Biochemist: The target is a Rap1a immunity protein domain-containing protein from unclassified Pseudomonas, and the binder is a nanobody. Residues are numbered sequentially along each chain.
Target sequence: MKAWTIGTGLLIFAVSGNALAMDGNGLLKACQGAVRFSDTRVMDDEFSSGYCFGVLQTVGEMMVVINPILKPEKQVCAPKGMTNEQAARITVKYLKENPSKLHQDGSSLVVFALLDSYPCMPNH
Starting nanobody: QVQLQESGGGLVQAGGSLRLSCAASGQTSGLYVMGWFRQAPGKEREFVALIFLSSGITYYADSVQGRFTISRDNAETTVYLQMNSLKPEDTAVYYCAAVDARSSADDELFKYWGQGTQVTVSS

Structure prediction before any mutation:
């Protein structure tokens, strides 16, 4: 259930788990749109592409705090020049390879995708 | 500046529950993250849980995932740690800590720390 309607004639958009809290299924669809735009320069779903990049930006900001407190084997060592486009490609790959996890929170899955590609141990 | 005050520690039986509170006071509008660390005697301080104050996104250490829940009360800048299914291994001094959004690159990431509250889980 995405929306909670207050039954007094005033509709308050009180959606827990709105578009900003997509699971891996929604994230996959959105980031596929972003990659398609990057590959073809044709914007066929501008909202999905924007949502994908927004999630990636937010996770990047969270990782500034999270990464230093993780155990070394769980730390992400992304290259200094990694772009949101590159992150989107990495995310799409991970989600396609891990369908059993698609029910999980999209932000968490981005972290897992980055860890899969850029572990600090052993090849950082 | 910001002061952090923990409360709610104590002695509890294994399998029991406790709820820790951390009240932030002072110039709290710049706080970005609040969280909990713990340190048992003779061991290194370890991360327990954190919450991003703006988004409400939480993150947990593997050892407490599913048993502990961090939450916040935005009205008073107070963070809670609900600890369920406590084990003797959870015995430690629990510290509240916070990240300031304006922290310089030279500074420790968690700039503010409380004095700690003892949690003891008996078998």
């Amino acid at each position: 259930m995405k929306a909670w309607t207050i039954g007094t004639g005033l509709l308050i958009f009180a959606v827990s788990g709105n578009a900003l809290a997509m699971d891996g299924n929604g994230l996959l669809k959105a980031c596929q749109g972003a990659v398609r735009f990057s590959d073809t320069r044709v914007m066929d779903d501008e909202f999905s592409s924007g949502y994908c990049f927004g999630v990636l930006q937010t996770v990047g900001e969270m990782m500034v705090v999270i990464n230093p407190i993780l155990k070394p084997e769980k730390q992400v060592c992304a290259p200094k020049g990694m772009t949101n486009e590159q992150a989107a490609r990495i995310t799409v790959k991970y989600l396609k390879e891990n369908p059993s996890k698609l029910h999980q929170d999209g932000s968490s899955l981005v972290v897992f995708a980055l860890l899969d590609s850029y572990p600090c141990m052993p090849n950082h | 500046q910001v002061q952090l005050q923990e409360s709610g520690g104590g002695l509890v039986q294994a399998g029991g529950s406790l709820r820790l509170s951390c009240a932030a006071s002072g110039q709290t509008s710049g706080l970005y993250v609040m969280g909990w660390f713990r340190q048992a005697p003779g061991k290194e301080r370890e991360f327990v849980a954190l919450i991003f104050l703006s988004s409400g996104i939480t993150y947990y250490a593997d050892s407490v995932q599913g048993r502990f829940t961090i939450s916040r009360d935005n009205a008073e800048t107070t963070v809670y740690l609900q600890m369920n299914s406590l084990k003797p291994e959870d015995t430690a001094v629990y510290y509240c800590a916070a990240v300031d959004a304006r922290s310089s690159a030279d500074d420790e990431l968690f700039k503010y720390w409380g004095q700690g509250t003892q949690v003891t889980v008996s078998s």
No binding has been measured here: the structures and every effect on binding are computed by a model. What does pairing L50R with Y59H, both in CDR2, do to predicted binding, compared with the starting design?

Structural biologist: It weakens binding, by the model's estimate. In the starting design, Y59 lies against the target's I66 and L70, while L50 makes only slight contact with V65 and I69. With R50 and H59 the model finds no pose it trusts, so the new contacts can't be read. A likely reason is that a charged arginine suits this greasy patch poorly. The starting design remains the running best.

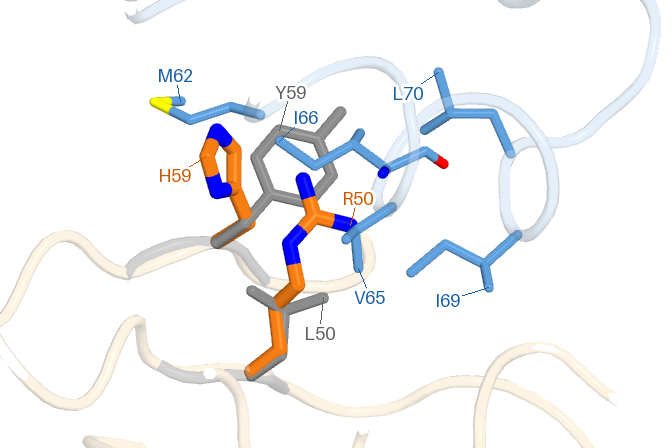
Close-up of L50R and Y59H near the target's M62, V65, I66, I69 and L70, with the old side chains gray, the new ones orange and the target's residues blue. The close-ups each come from a single predicted structure, whose polar contacts are dashed; the description keeps to bonds found in a majority of the models.

Biochemist: Next, F52S and Y59T in CDR2 with L109F in CDR3. Tell me what they do to predicted affinity for the target.

Structural biologist: They lower it, and the predicted loss is large. F52 covers the target's M62, V65 and I66, Y59 covers I66 and L70, and L109 rests on V65. None of the replacements has a reliably modelled contact. Serine and threonine are small and polar, so they probably cover those hydrophobic residues less well than the aromatics do. L109F can't be judged separately. The running best is unchanged.

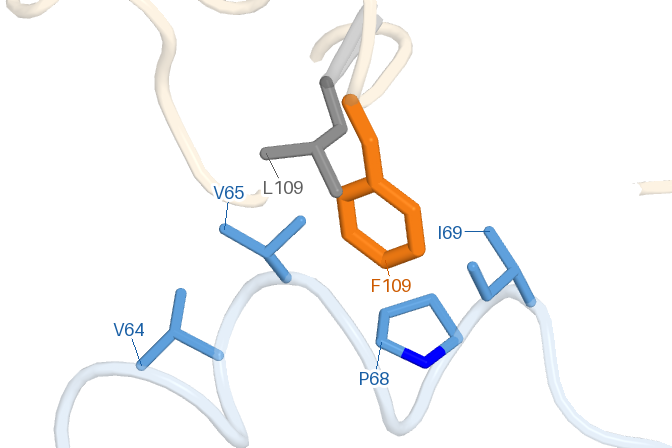
Close-up of L109F near the target's V64, V65, P68 and I69.

Biochemist: Assume V33A in CDR1 were introduced with S104L and F110W in CDR3. Is binding to the target predicted to drop?

Structural biologist: No, it's predicted to rise. V33 and F110 both touch the target's V65 at first; A33 has no steady contact, and W110 only grazes V65. S104 touches nothing, whereas L104 reaches V64. The pose shifts too, bringing Y32 against E61 and L109 against V64, though D62 loses its salt bridge with K74. The added hydrophobic contact from L104 may help, but the three changes aren't separated. All three carry forward in the new running best.

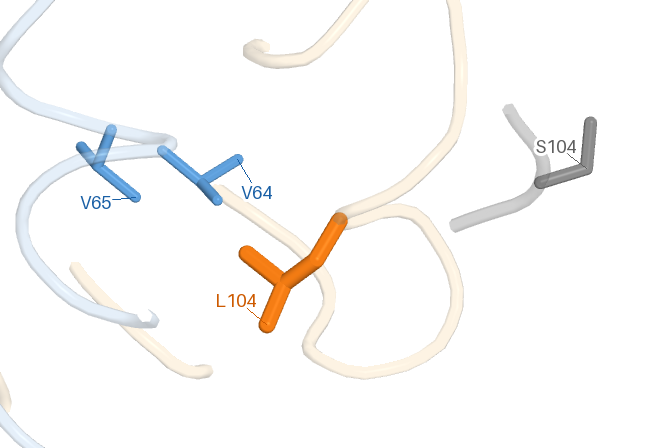
Close-up of S104L near the target's V64 and V65.

Biochemist: I would be grateful to learn whether the variant with Y32V in CDR1 and V99I and L104F in CDR3 is expected to keep, gain or lose binding to the target.

Structural biologist: It is likely to lose binding, and by a large margin in the prediction. Y32 sits against the target's E61 and V65, and V32 holds neither steadily. I99 still touches V65 as V99 did, and F104 keeps V64 while adding V65. The smaller valine at 32 probably can't span the ground tyrosine covers, though the other changes may contribute. The running best stays as it was.

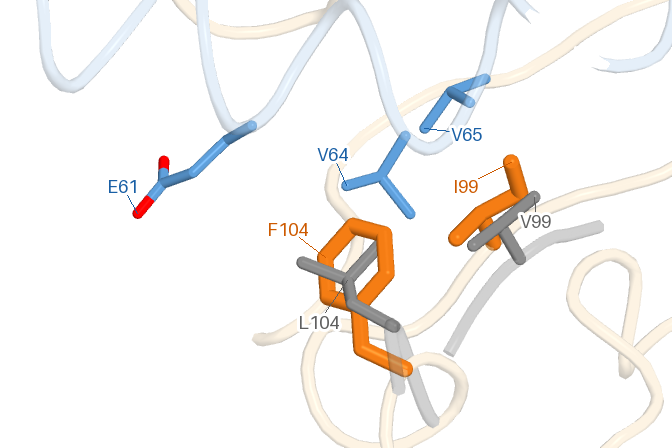
Close-up of V99I and L104F near the target's E61, V64 and V65.

Biochemist: Does combining G56R in CDR2 with L109F in CDR3 impair predicted binding of this binder to the target?

Structural biologist: Yes, binding is impaired in the model. Yet G56 has no steady target contact and neither does R56, while F109 touches the same two target residues as L109, V64 and V65. The pose shifts, but these contacts don't explain the loss. Neither change is kept.

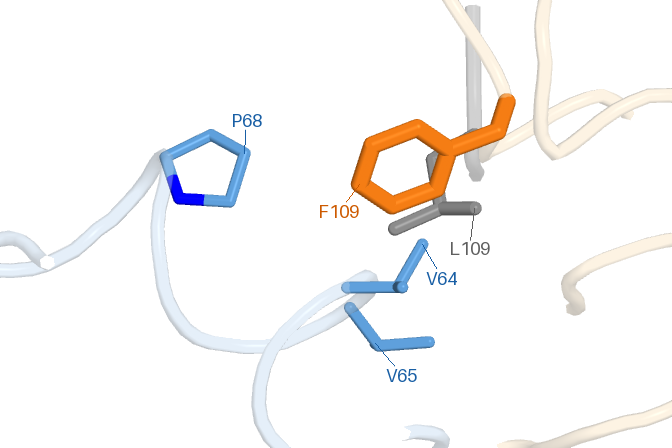
Close-up of L109F near the target's V64, V65 and P68.

Biochemist: Would Y59N in CDR2, with L104R and L109Q in CDR3, be considered an affinity-maturing change?

Structural biologist: No, it erodes predicted affinity, and severely. In the running best, Y59 covers the target's I66, I69 and L70, L104 meets V64, and L109 meets V64 and V65. The variant has no trustworthy pose, so its contacts are unknown. Three hydrophobic or aromatic side chains become polar or charged at once, which probably suits this surface badly. The running best stands.

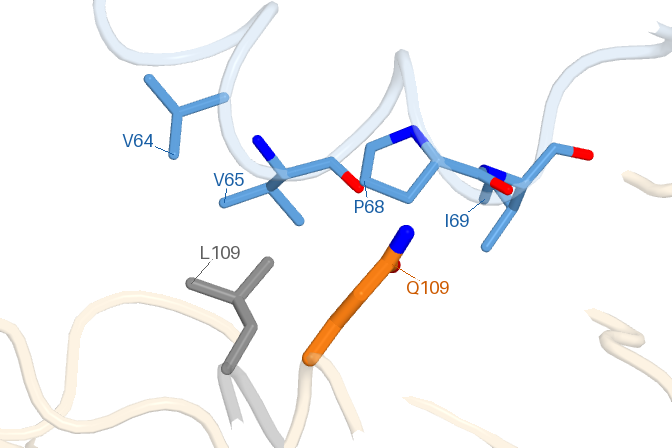
Close-up of L109Q near the target's V64, V65, P68 and I69.

Biochemist: What does the combination of F52L and G56T in CDR2 with L109F in CDR3 do to predicted binding?

Structural biologist: It weakens binding, according to the model. F52 spans the target's M62, V65 and I66, but L52 keeps only M62. Position 56 makes no steady contact either way, and F109 retains V64 and V65. Leucine lacks phenylalanine's broad, flat ring, which may be why coverage shrinks, although the whole pose also differs. The running best doesn't change.

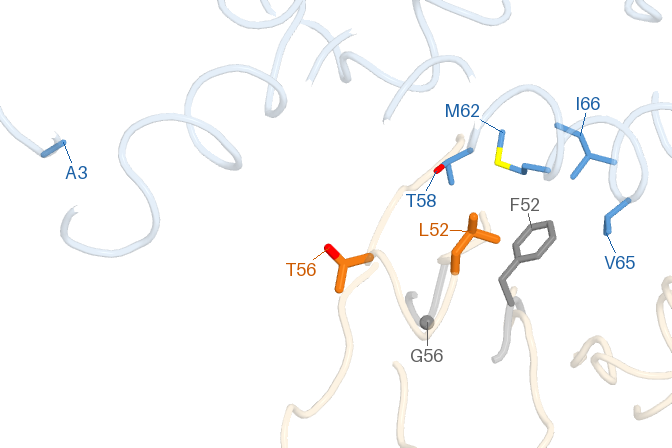
Close-up of F52L and G56T near the target's A3, T58, M62, V65 and I66.

Biochemist: Now I57V and Y59M in CDR2, plus L109R in CDR3. Tell me what this set does to modelled affinity for the target.

Structural biologist: It lowers it greatly. V57 keeps the target's M62 and adds A14 and V15. M59 keeps I66 but trades I69 and L70 for W4 and I6. R109 leaves V64 and V65 for P68. So contacts are exchanged rather than simply lost, in a different pose. Arginine's charge is probably a poor match for the valines that L109 touched, but the loss can't be pinned on it. The running best remains.

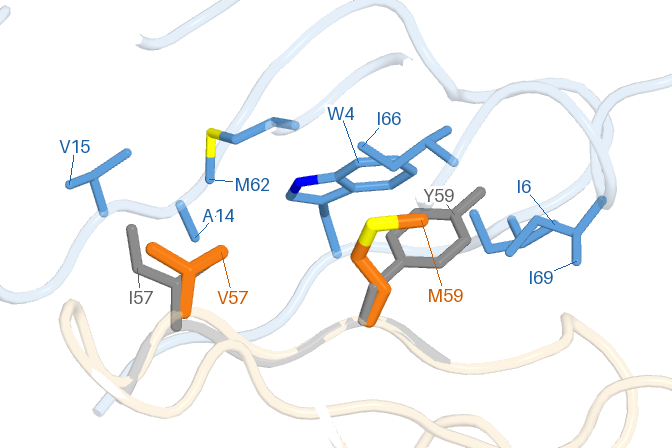
Close-up of I57V and Y59M near the target's W4, I6, A14, V15, M62, I66 and I69.

Biochemist: Assume Y32S in CDR1 and I57A in CDR2 were introduced. Is binding to the target predicted to drop?

Structural biologist: Yes, it's predicted to drop. Y32 gives up the target's E61 and V65, since S32 reaches nothing steadily, and A57 only brushes M62, which I57 held properly. L109 also loses V65 as the pose shifts. Both new side chains are much smaller, which probably leaves hydrophobic surface uncovered. Neither change is kept.

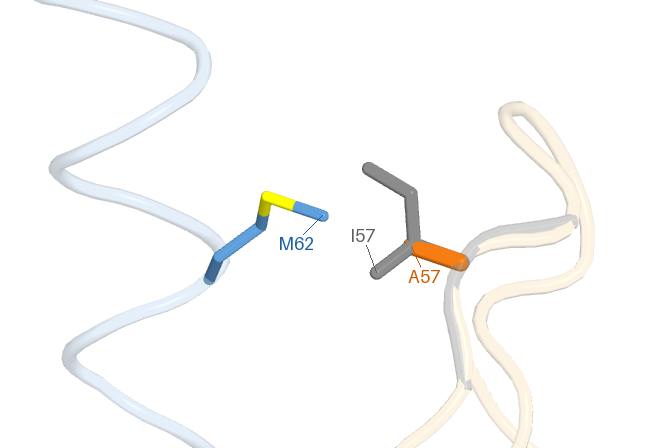
Close-up of I57A near the target's M62.

Biochemist: I would be grateful to learn whether the variant with S55L in CDR2 and A101R and A105K in CDR3 is expected to keep, gain or lose binding to the target.

Structural biologist: It is likely to gain binding. S55 scarcely meets the target's M62, while L55 rests firmly on it. A101 touches nothing, but R101 forms a salt bridge with E61. K105, like A105, has no steady contact. I57 also gains F13 and V15, and W110 now sits properly on V65, while L109 loses V65. Opposite charges at R101 and E61 plausibly help, though no variant isolates them. All three changes join the running best.

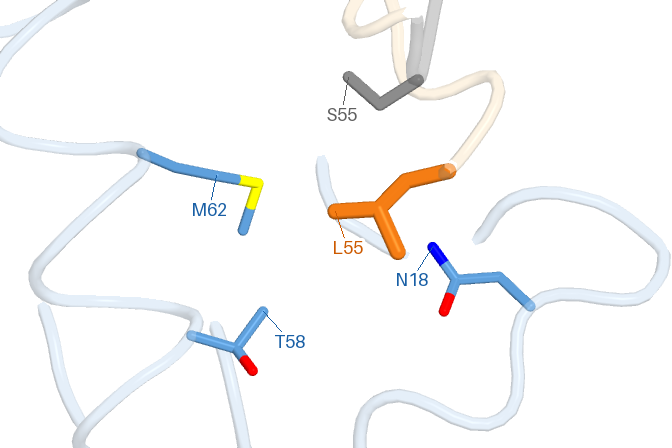
Close-up of S55L near the target's N18, T58 and M62.

Biochemist: Does the combination of I57W and Y59V in CDR2 with W110L in CDR3 impair predicted binding of this binder to the target?

Structural biologist: Yes, binding is badly impaired in the prediction. W57 keeps the target's V15 and M62 and gains L20 and T58, but loses F13. V59 retains only I66 of the four residues Y59 touched: I6, I66, I69 and L70. L110 loses W110's contact with V65, and L55 comes off M62. Swapping two aromatics for smaller aliphatic side chains probably costs more coverage than W57 adds. The running best is unchanged.

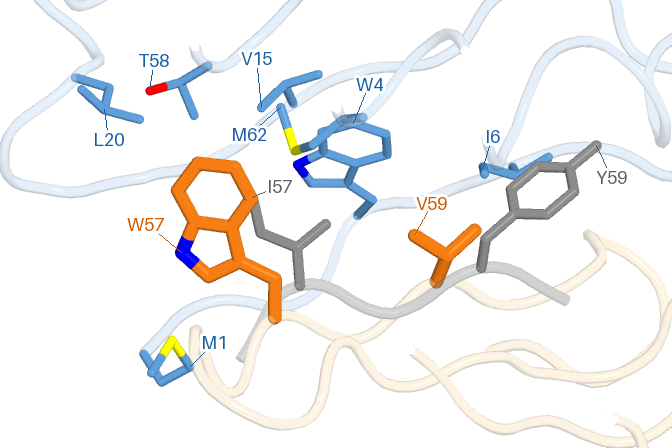
Close-up of I57W and Y59V near the target's M1, W4, I6, V15, L20, T58 and M62.

Biochemist: Would Y32Q in CDR1, F52L in CDR2 and L104K in CDR3 together be considered an affinity-maturing change?

Structural biologist: No, they erode predicted affinity heavily. Y32 touches the target's E61 and V65 and hydrogen-bonds to the backbone of M62; Q32 keeps only V65. L52 loses I66, and K104 loses the light contacts L104 made with E61, V64 and V65. L55 also leaves M62. Losing two aromatic rings probably thins the hydrophobic cover, but the three effects can't be divided. The running best holds.

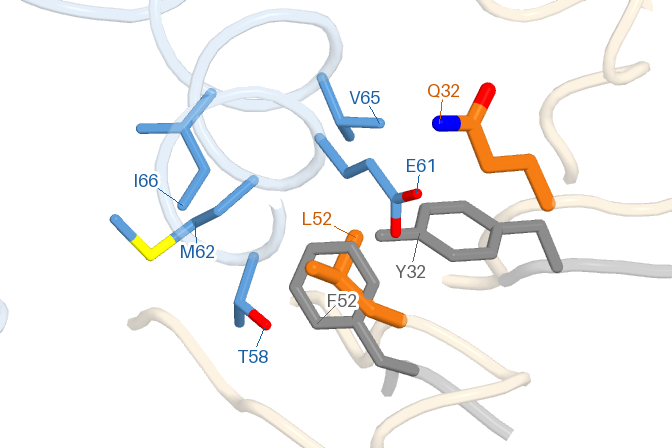
Close-up of Y32Q and F52L near the target's T58, E61, M62, V65 and I66.

Biochemist: What do F52Y and I57V in CDR2, together with L109I in CDR3, do to predicted binding?

Structural biologist: Nothing notable; binding is predicted to hold about steady. Y52 keeps the target's M62 and V65, swaps I66 for F13, and hydrogen-bonds to the backbone of M62. V57 keeps F13, V15 and M62 and adds L20, while I109 keeps V64 and adds V65. These side chains resemble the originals in size and character, which may be why little changes. With no clear gain, they aren't carried forward.

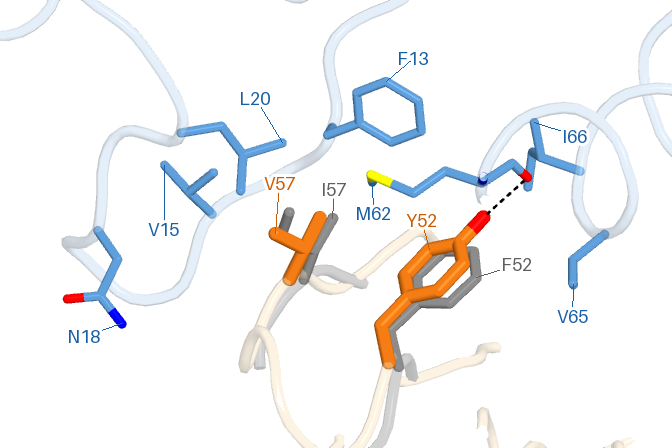
Close-up of F52Y and I57V near the target's F13, V15, N18, L20, M62, V65 and I66.

Biochemist: Take Y32L in CDR1, L55G in CDR2 and W110F in CDR3. Tell me what they do to modelled affinity for the target.

Structural biologist: They lower it. L32 keeps the target's E61 but loses V65 and the hydrogen bond to M62's backbone. G55 drops L55's contact with M62, and F110 only skims V65, where W110 sat firmly. L104 does regain V64. Glycine has no side chain with which to cover M62, a probable part of the loss. The running best stays put.

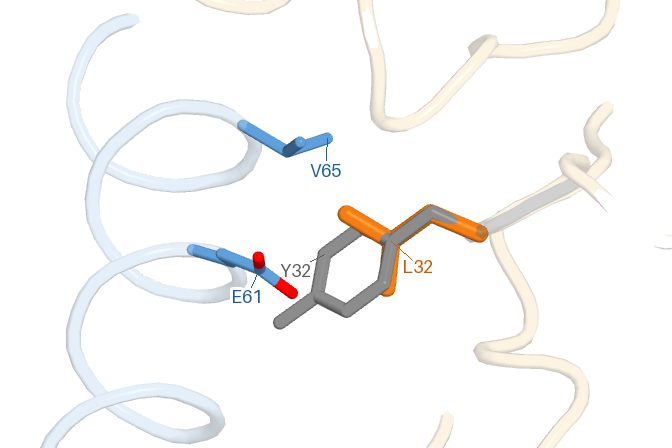
Close-up of Y32L near the target's E61 and V65.

Biochemist: Assume D100L and L109P, both in CDR3, were introduced. Is binding to the target predicted to drop?

Structural biologist: No, it's predicted to rise. Neither D100 nor L100 has a steady target contact. P109 keeps the target's V64, as L109 did, and adds P68. Elsewhere, F37 reaches I69, L104 settles on V64, and W110 hydrogen-bonds to V65's backbone, while Y32 loses its hydrogen bond to M62's backbone. Proline's rigidity may help hold the loop, but the two changes aren't separated. Both carry forward in the new running best.

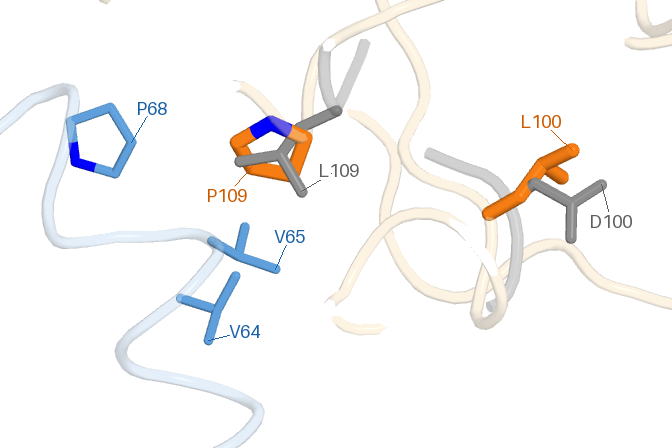
Close-up of D100L and L109P near the target's V64, V65 and P68.

Biochemist: I would be grateful to learn whether the variant with A33W in CDR1 and F52Q in CDR2 is expected to keep, gain or lose binding to the target.

Structural biologist: It is likely to lose binding, with a large predicted drop. W33 does gain contact with the target's M62 and V65, where A33 barely met V65. But Q52 loses all of F52's contacts with M62, V65 and I66, and both L55 and I57 come away from M62. A polar glutamine probably can't replace the phenylalanine here. The running best stands.

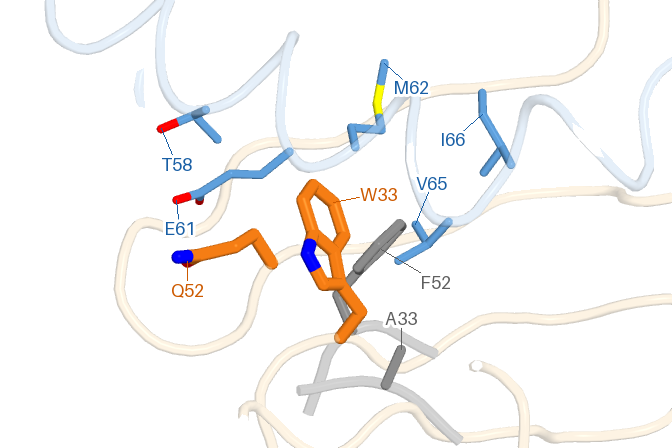
Close-up of A33W and F52Q near the target's T58, E61, M62, V65 and I66.

Biochemist: Does putting L31K in CDR1 together with S103V and K105L in CDR3 impair predicted binding of this binder to the target?

Structural biologist: Yes, binding is impaired in the model. None of the three positions has a steady target contact before or after. The pose shifts, but the contacts offer no explanation for the loss. The changes are dropped.

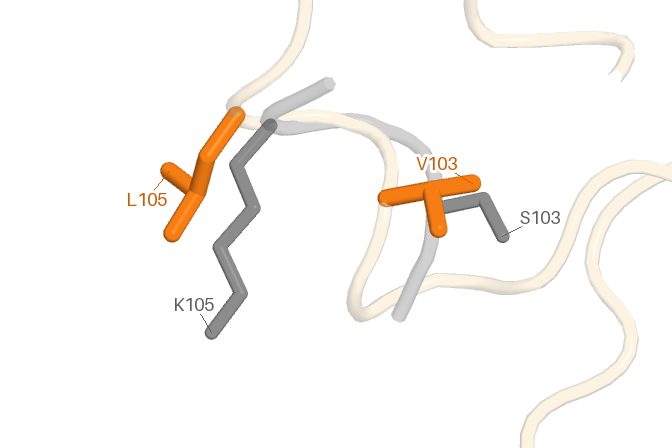
Close-up of S103V and K105L, with no target residue close enough to be drawn.

Biochemist: Would L50Y and I57Q in CDR2, with D106S in CDR3, be considered an affinity-maturing change?

Structural biologist: No, the set sharply erodes predicted affinity. Y50 actually sits more firmly on the target's I66 and I69 than L50 did. Q57, however, keeps M62 but loses L20, S106 loses a faint touch on V64, and L55 leaves M62. Polar glutamine is probably a poorer fit than isoleucine among these hydrophobic residues. The running best is unchanged.

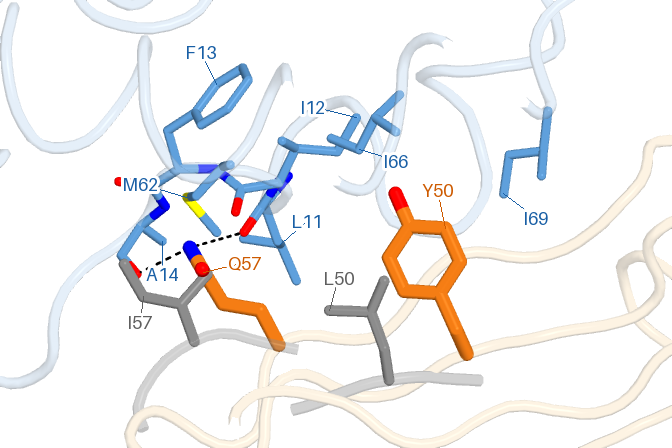
Close-up of L50Y and I57Q near the target's L11, I12, F13, A14, M62, I66 and I69.

Biochemist: Which design stands as the overall best, and how does it compare with the start?

Structural biologist: It is the one carrying V33A, S55L, D100L, A101R, S104L, A105K, L109P and F110W. Its binding is predicted to be far better than the starting design's, and its interface is modelled with confidence.
Final nanobody: QVQLQESGGGLVQAGGSLRLSCAASGQTSGLYAMGWFRQAPGKEREFVALIFLSLGITYYADSVQGRFTISRDNAETTVYLQMNSLKPEDTAVYYCAAVLRRSLKDDEPWKYWGQGTQVTVSS

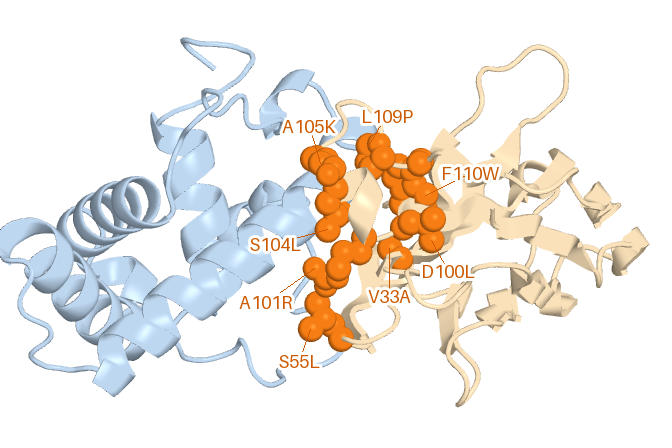
The whole final complex, with the target pale blue, the binder pale orange and the side chains that differ from the start shown as orange spheres.

Biochemist: So what does this target want from a binder?

Structural biologist: The predictions favor broad hydrophobic and aromatic cover over the target's M62, V64, V65, I66 and I69, with one charged partner for E61. In the binder, keep tyrosine at 32 and 59: every replacement tried there comes in a losing combination. Position 52 wants an aromatic; tyrosine seems tolerated, while serine, leucine and glutamine all appear in losing sets. Position 57 suits isoleucine, perhaps valine, but alanine, tryptophan and glutamine fare badly in company.

Leucine at 55 and 104, arginine at 101, proline at 109 and tryptophan at 110 all arrive in winning groups, so their individual shares remain uncertain. Avoid polar or charged side chains where the binder meets the hydrophobic patch, notably at 52, 104 and 109, and avoid trimming the large side chains that cover it. Extra contacts alone are no guarantee, as W33, W57 and Y50 show, and changes that never touch the target can still accompany a predicted loss.